The site considered here, on the ribonuclease VapC, posed a problem of mixed chemistry. Its largely helical surface set leucines and valines among charged side chains, many of them acidic, so a binder had to cover nonpolar patches while accommodating the polar groups beside them.

Target sequence: MTSWNSSPERRSRGKCRIANSWVVLCRKKAGVPSSANTRAAPTWSRLCSSSGAKTVREKTVSWLDSSAVLTLLYGEAGMDIVRELLEQSERDRGAVYLSAVTLTEVVSSLSRTHGESVARDELQVVLSLPAQIESASLSQCAEAGWLRSRHRLSTADAIIAAQAMAAGAELVHKDPEFESVLGLRQRALPYKTRRALKR

Starting nanobody sequence: QVQLQESGGGLVQAGGSLRLSCAASGSIFHLLDMGWYRQAPGKQRELVAHSTSTGSTNYADSVKGRFTISRDNAKNTVYLQMNSLKPEDTAVYYCNAALSFGSSRRFAYWGQGTQVTVSS

Computed backbone of the complex, before any changes:
């Protein structure tokens, strides 16, 4: 029976699922123009079985909540986790996303704590991160409404959660509001260093 | 943008020492790779010393053993301790801050420079 994961997000340019550093040859063999072989994508099982000794690693897909982005910008406990995810994304060992709504929250937080000039400059830092910034779709906004009806989430947090769920991503956050949301894949950042956690 | 302010330059006799300081504005100093560059008249700017945000350091061969880069994240400041100074160390010294992920440099910020003059 053919595999029904035939429409994986991992597009067939570089049709092998092996991590970039591991399958450079598979990517380089895409000498066919990209428009020439796209619609009737071959099944991954046919391509991977011909190179059966190679292993394709699944990329980590992470969604950064606004609290995770602020953790990075402020240098708070947990920043090393966020930095490592971004490093992996730069090396094609994972993918990192954040919501356009996060820009609203970051700009407002930085403006309050550091003034508008710093907020303007550090917004450019956020826009330059090795991360994809996504607008919410109409359906994601509606789903955020259902999440708010079932959980105590702000509108921004509900939209971010809906986007992360739609992407199949792990939500990285430092916000206890998310902890009650069952079915949301999530990773809570530490609130303090390990020495401080004794208390 | 990150603003960098150098200080500590001046005139010193050969064999002497100076310590340069570079203070950075903003909240992201802990993410920045910090470096000192110098430019002598008629020459291209060259790297002197580099400190990654994680604490790794690197030096130009011409200054190894004589110069030490260090940083104080609490003060958003990077230092260059310059010992056993030579006339060929005479240059304008520039602080540089860069935001990088992997080998990709996303931004670089430069200070205005501070003059170091070593008399024989």
């Amino acid at each position: 029976m053919t595999s029904w994961n035939s429409s994986p997000e991992r597009r067939s340019r570089g049709k092998c699922r092996i991590a970039n550093s591991w399958v450079v040859l598979c990517r380089k063999k895409a000498g066919v123009p990209s428009s020439a072989n796209t619609r009737a994508a071959p099944t991954w099982s046919r391509l991977c079985s011909s190179s059966g000794a190679k292993t394709v690693r699944e990329k980590t897909v992470s969604w950064l909540d606004s609290s995770a982005v602020l953790t990075l910008l402020y240098g708070e406990a947990g920043m090393d986790i966020v930095r490592e995810l971004l490093e992996q994304s730069e090396r094609d060992r994972g993918a990192v996303y954040l919501s356009a709504v996060t820009l609203t929250e970051v700009v407002s937080s930085l403006s309050r704590t550091h003034g508008e000039s710093v907020a303007r400059d550090e917004l450019q830092v956020v826009l330059s991160l090795p991360a994809q910034i996504e607008s919410a779709s109409l359906s994601q906004c509606a789903e955020a409404g259902w999440l708010r009806s079932r959980h105590r989430l702000s509108t921004a947090d509900a939209i971010i959660a809906a986007q992360a769920m739609a992407a199949g991503a792990e939500l990285v956050h430092k916000d206890p509001e998310f902890e009650s949301v069952l079915g949301l894949r999530q990773r809570a950042l530490p609130y303090k260093t390990r020495r401080a956690l004794k208390r | 943008q990150v603003q960098l302010q150098e200080s500590g330059g001046g005139l010193v006799q050969a064999g002497g020492s100076l310590r340069l300081s570079c203070a950075a504005s903003g909240s992201i100093f802990h993410l920045l790779d910090m470096g000192w560059y110098r430019q002598a008249p008629g020459k291209q700017r060259e790297l002197v010393a580099h400190s990654t945000s994680t604490g790794s350091t690197n030096y130009a061969d011409s200054v190894k053993g004589r110069f030490t880069i260090s940083r104080d994240n609490a003060k958003n400041t990077v230092y260059l301790q310059m010992n056993s100074l030579k006339p060929e160390d005479t240059a304008v010294y520039y602080c540089n801050a860069a935001l990088s992920f992997g080998s990709s440099r996303r931004f670089a910020y430069w200070g205005q420079g501070t003059q170091v003059t070593v008399s024989s």

All structures and outcomes were computational predictions, and none was confirmed by experiment. Numbering is sequential along each chain and follows no antibody scheme.

In the starting model, the binder's CDR1 loop lay against target residues 72 to 79 and reached Glu122. In CDR3, Phe101 rested among the target's Leu86, Glu87, Glu90, Leu129 and Pro130, while Phe107 covered a neighbouring patch around target Val125.

## Round 1: Gly26His and Phe107Trp

With Gly26His and Phe107Trp, predicted binding was essentially unaffected, and the starting design was retained. Where glycine had only grazed the target, His26 packed against its Asp121 and Glu122 and hydrogen-bonded to Asp121. Trp107 exchanged packing on target Gln124, Val125 and Ser128 for a hydrogen bond to Ser128. The binder shifted and its Ser27 lost hydrogen bonds, so gains and losses may have cancelled.

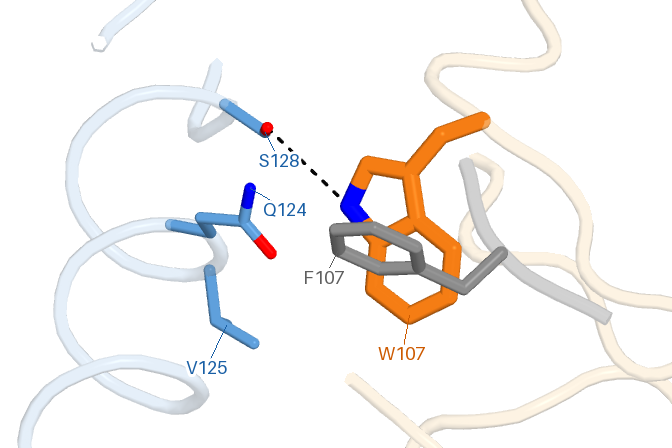
Phe107Trp beside target Gln124, Val125 and Ser128, with the old side chain in gray, the new one in orange and target residues in blue. In every panel, a dashed line is a polar contact in that particular model; only those that persist from model to model count as bonds in the text.

## Round 2: Leu31Phe and Phe101Ile

For the Leu31Phe and Phe101Ile variant, the predicted strength of binding shrank sharply. Leu31 had packed against target Leu72, and Phe101 against the patch around Leu86 and Leu129. The variant could not be placed reliably, so crowding at position 31 and poorer coverage at 101 both remained conjectures.

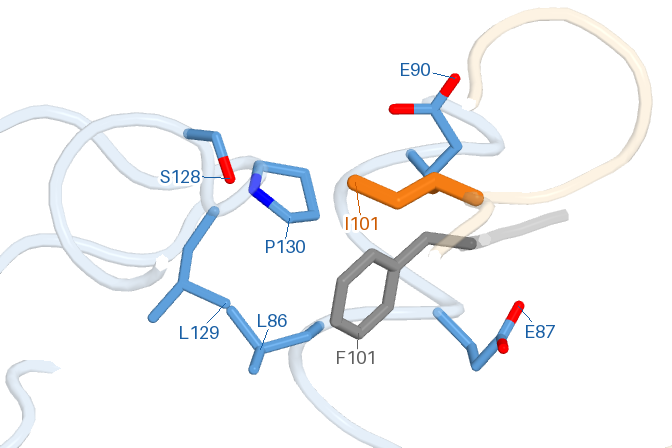
Phe101Ile, overlaid on the earlier pose, near target Leu86, Glu90 and Leu129.

## Round 3: Phe101Gln and Arg106Val

In the presence of Phe101Gln and Arg106Val, modelled binding appeared greatly diminished, and no dependable arrangement emerged. Arg106 had formed a salt bridge with target Glu90, hydrogen-bonded to the Ser128 backbone and leaned on Pro130. Valine could supply neither polar interaction, and glutamine was probably a poor substitute for a ring among leucines.

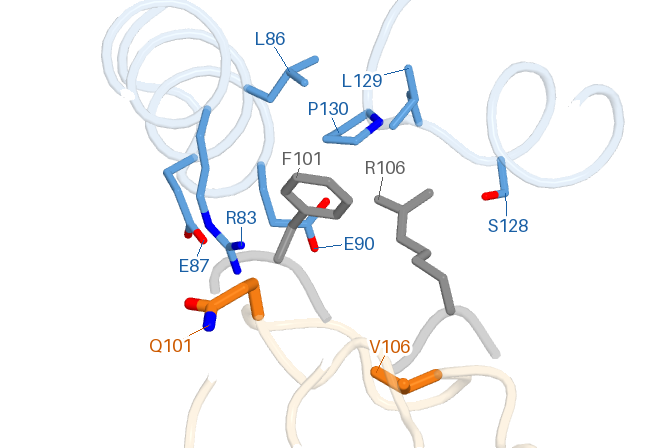
Phe101Gln and Arg106Val, overlaid on the earlier pose, near target Leu86, Glu90, Ser128 and Pro130.

## Round 4: Ser53Thr and Phe107Asn

Ser53Thr and Phe107Asn were modelled together and appeared to impair binding severely, leaving the binder's position uncertain. Ser53, in CDR2, had only brushed target Arg83, whereas Phe107 had covered Val125. A small polar amide on that nonpolar surface seemed the likelier cause, although the swaps were not separated.

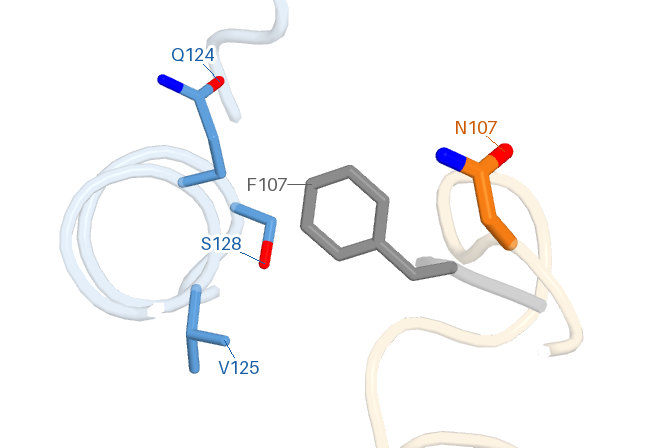
Phe107Asn beside target Gln124, Val125 and Ser128.

## Round 5: Ile28Leu and Ser53Asp

With Ile28Leu and Ser53Asp, predicted binding suffered. Leu28 kept isoleucine's contact with target Glu122 and added Val125, while Asp53 formed a salt bridge with target Arg83. The binder moved, and its Ser27 lost a hydrogen bond to the target's Leu73 backbone. These mostly favourable-looking changes did not readily explain the decline.

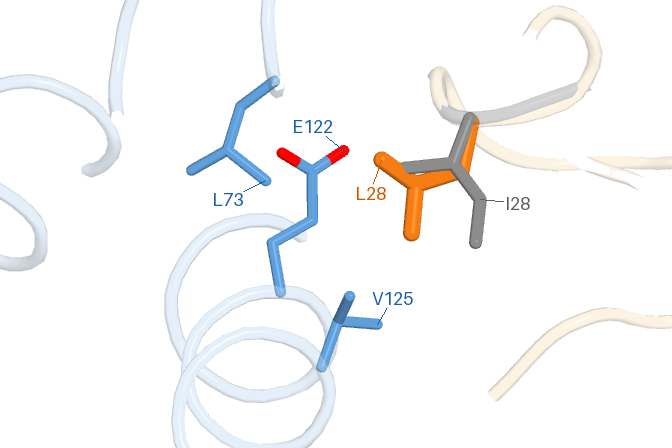
Ile28Leu, with the old binder overlaid on the new pose, near target Leu73, Glu122 and Val125.

## Round 6: Ser53Leu and Phe101Ala

For the Ser53Leu and Phe101Ala variant, computed binding strength fell steeply, and no reliable complex was obtained. Alanine presumably left bare the target surface that Phe101 had covered between Leu86 and Pro130, though a bulkier leucine near target Arg83 may also have contributed.

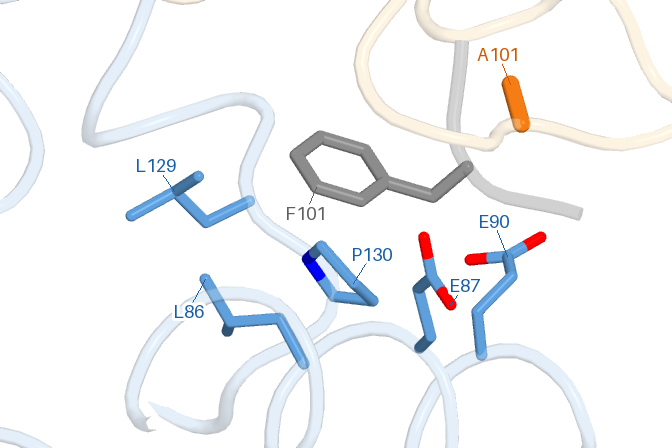
Phe101Ala among target Leu86, Glu87, Glu90, Leu129 and Pro130.

## Round 7: Phe101Asp and Ser104Ala

In the presence of Phe101Asp and Ser104Ala, predicted binding appeared much weaker, with no settled orientation. Ser104 had scarcely met target Glu90. Aspartate at 101, however, replaced a well-packed ring with a negative charge that the target's Glu87 and Glu90 would be expected to repel.

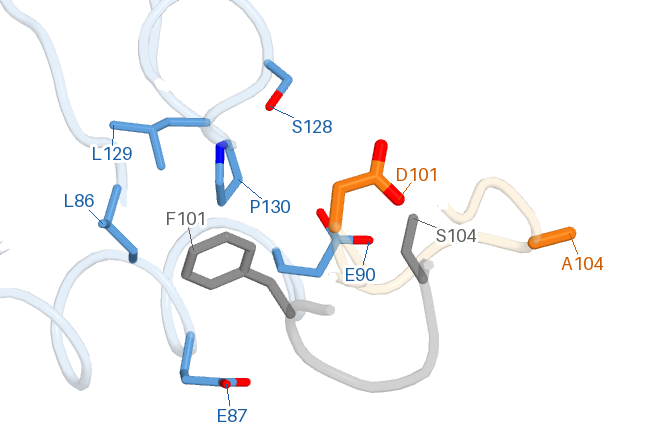
Phe101Asp and Ser104Ala, overlaid on the earlier pose, near target Leu86, Glu87 and Glu90.

## Round 8: Phe101Ile and Gly102His

When modelled, Phe101Ile and Gly102His appeared to impair binding heavily. The Gly102 backbone had hydrogen-bonded to target Glu87, and a side chain there may have strained the loop. The new contacts could not be assigned, and loss of the adjacent ring was also a plausible cause.

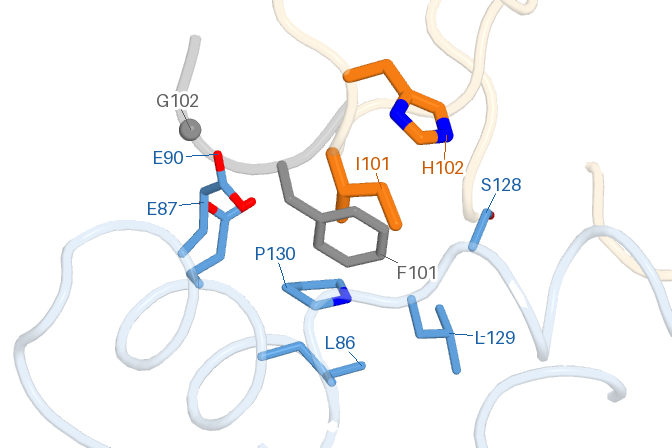
Phe101Ile and Gly102His, overlaid on the earlier pose, near target Leu86, Glu87 and Leu129.

## Round 9: His30Ser and Phe107Val

With His30Ser and Phe107Val, predicted binding suffered badly, and the placement became doubtful. His30 had hydrogen-bonded to the target backbone at Leu72 and Gly75 while resting against Tyr74, Gly75 and Met79. Serine was probably too short to do both, and valine offered less surface than phenylalanine to target Val125.

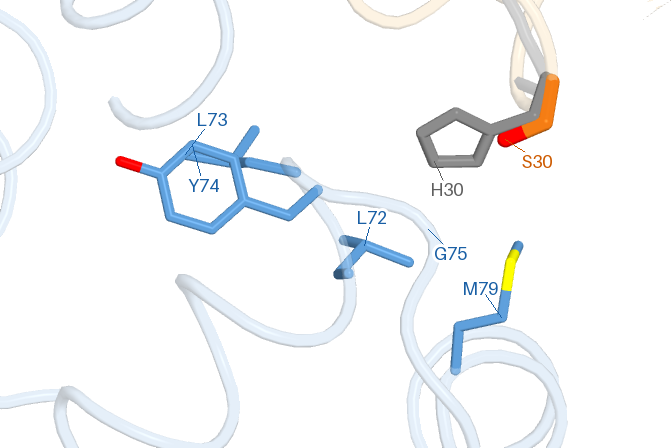
His30Ser, overlaid on the earlier pose, near target Leu72, Tyr74, Gly75 and Met79.

## Round 10: Phe101Tyr and Arg106Trp

For the Phe101Tyr and Arg106Trp variant, the expected strength of binding shrank drastically, with no trustworthy geometry. Tyrosine kept the ring but brought a hydroxyl to the patch around target Leu86, while tryptophan forfeited the salt bridge to Glu90. Either could have been responsible.

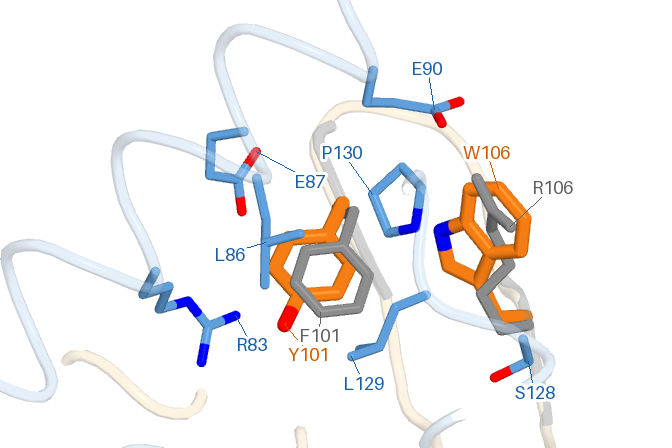
Phe101Tyr and Arg106Trp, overlaid on the earlier pose, near target Leu86, Glu90, Ser128 and Pro130.

## Round 11: Gly26Ile and Phe101Arg

In the presence of Gly26Ile and Phe101Arg, computed binding appeared greatly reduced, and the complex was poorly defined. Despite the nearby target glutamates, arginine probably suited Leu86 and Leu129 poorly. Isoleucine may also have constrained CDR1 where glycine had skimmed target Val118 and Glu122. The starting sequence remained the best design so far.

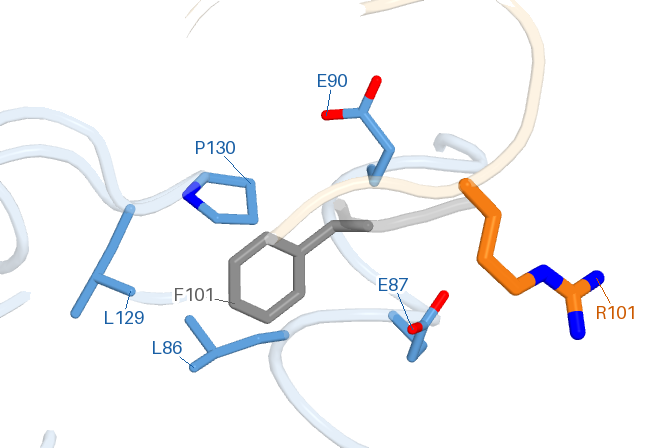
Phe101Arg, overlaid on the earlier pose, near target Leu86, Glu87, Glu90 and Leu129.

## Round 12: Ser100Thr and Phe107Ile

Ser100Thr and Phe107Ile appeared to enhance modelled binding, and both were carried forward. Thr100 preserved serine's backbone hydrogen bond to target Arg83, while Ile107 packed on Val125 and Ser128 but no longer on Gln124. The binder shifted, losing the bond from its Ser27 to target Leu73. Isoleucine may have fitted the nonpolar patch more closely, but the contacts alone did not account for the gain.

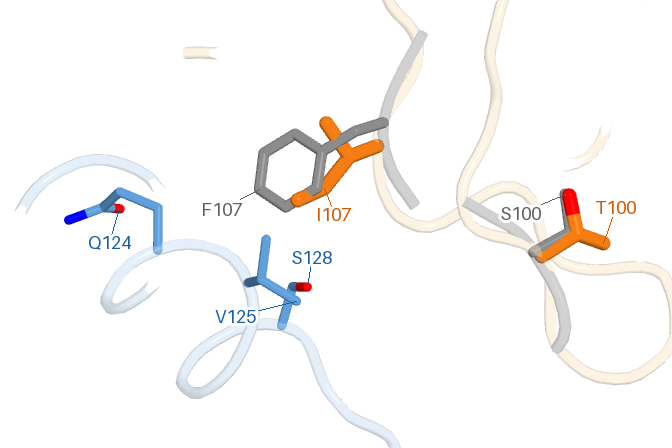
Phe107Ile and Ser100Thr, with target Gln124, Val125 and Ser128.

## Round 13: His30Asn and Ile107Gly

With His30Asn and Ile107Gly, predicted binding fell far below that of the best design so far, and no credible placement was found. Glycine removed the side chain covering target Val125 and Ser128. Asparagine could still form hydrogen bonds, but lacked the ring that had lain against target Tyr74 and Met79. Both losses plausibly mattered.

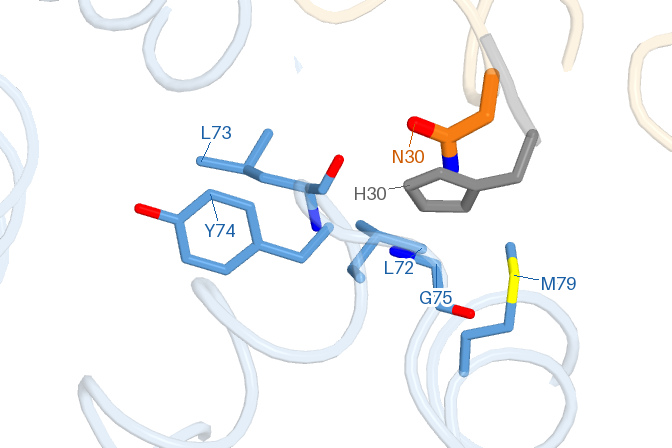
His30Asn beside target Leu72, Tyr74, Gly75 and Met79.

## Round 14: Ala98Asp and Thr100Ser

For the Ala98Asp and Thr100Ser variant, predicted binding strength persisted, and neither swap was adopted. Binder position 98 made no consistent contact in either form. Ser100 kept the backbone bond to target Arg83, although Ser27 lost its backbone bond to target Glu122. This tolerance of serine hinted, without proving, that Ile107 had mattered more in round 12.

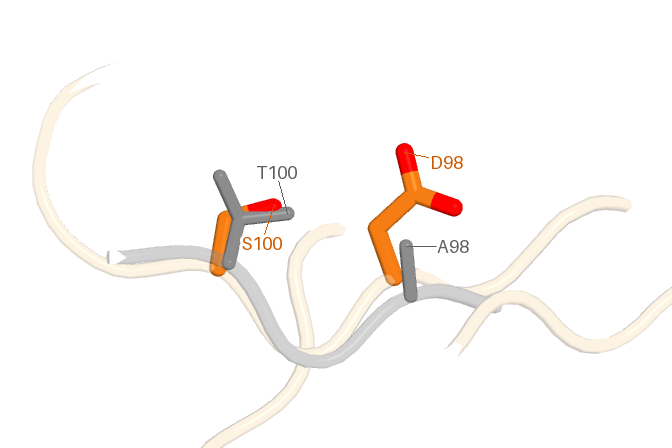
Thr100Ser and Ala98Asp, with no target residue close enough to be drawn.

## Round 15: Ser27His and Arg105Val

In the presence of Ser27His and Arg105Val, modelled binding appeared enhanced, and this variant became the best design so far. As the binder shifted, His27 kept a side-chain hydrogen bond to target Glu122, lost serine's backbone bond to it, and packed against Tyr74, His114 and Glu122. A ring combining packing with hydrogen bonding offered a plausible explanation. Position 105 had no stable contact before or after, but an indirect effect remained possible.

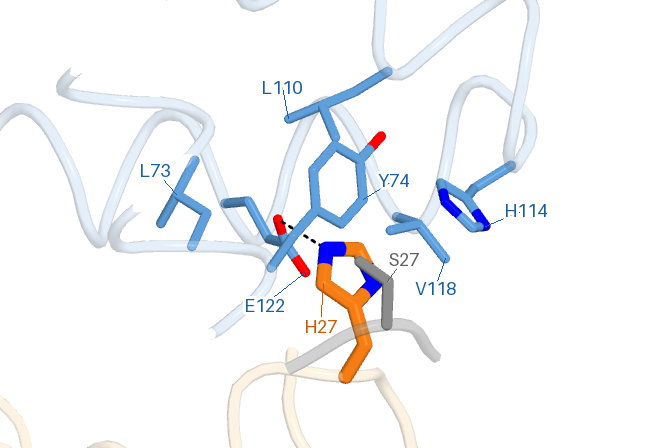
Ser27His among target Tyr74, His114, Val118 and Glu122.

## Round 16: Ala97Gly and Ser104Arg

Ala97Gly and Ser104Arg were modelled together and appeared to enhance binding further, so both were kept. Arg104 packed against target Glu90, which serine had hardly reached, bringing a positive charge near an acid, though without a salt bridge. Position 97 had no regular contact in either form, but glycine may have let CDR3 settle differently. In the shifted complex, binder His27 gained a hydrogen bond to His114 and a backbone bond to Glu122, and Ile28 reached target Val125.

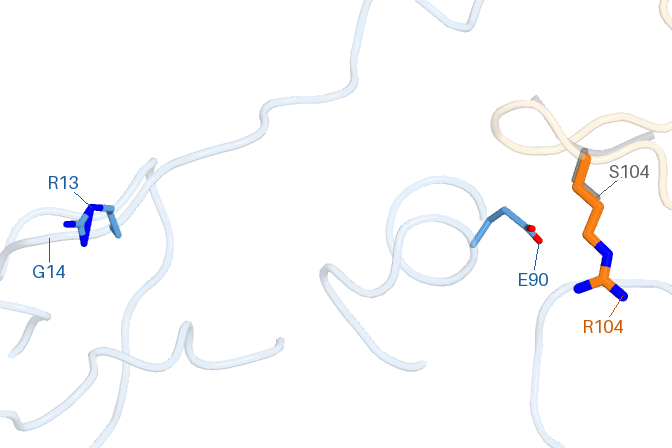
Ser104Arg near target Arg13, Gly14 and Glu90.

## The resulting design and what the site favoured

The best design overall came from round 16 and carried Ser27His, Ala97Gly, Ser100Thr, Ser104Arg, Arg105Val and Phe107Ile. It was predicted to bind far better than the starting nanobody, through a confidently modelled interface.

Final sequence: QVQLQESGGGLVQAGGSLRLSCAASGHIFHLLDMGWYRQAPGKQRELVAHSTSTGSTNYADSVKGRFTISRDNAKNTVYLQMNSLKPEDTAVYYCNGALTFGSRVRIAYWGQGTQVTVSS

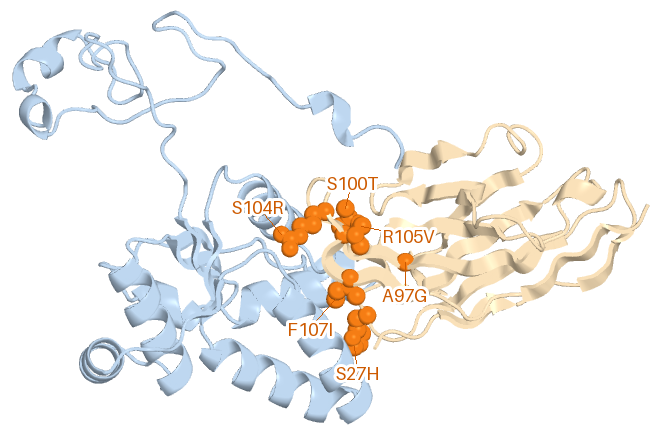
The whole final complex, with the target in pale blue, the binder in pale orange and side chains that differ from the start as orange spheres.

In CDR3, the predictions favoured phenylalanine at 101 against the target's Leu86, Leu129 and Pro130, and a sizeable nonpolar residue at 107, preferably isoleucine, against Val125. They also favoured designs with arginines at 104 and 106 near target Glu90, and with threonine or serine at 100 and glycine at 102 presenting their backbones to target Arg83 and Glu87. In CDR1, the preferred pattern had histidines at 27 and 30, each combining ring packing with hydrogen bonds, alongside the aliphatic Ile28 and Leu31.

The predictions disfavoured every variant that replaced the binder's Phe101, His30 or Arg106, or that put asparagine, valine or glycine at 107. Because swaps always came in pairs, these preferences remained inferences, the best supported being to keep Phe101.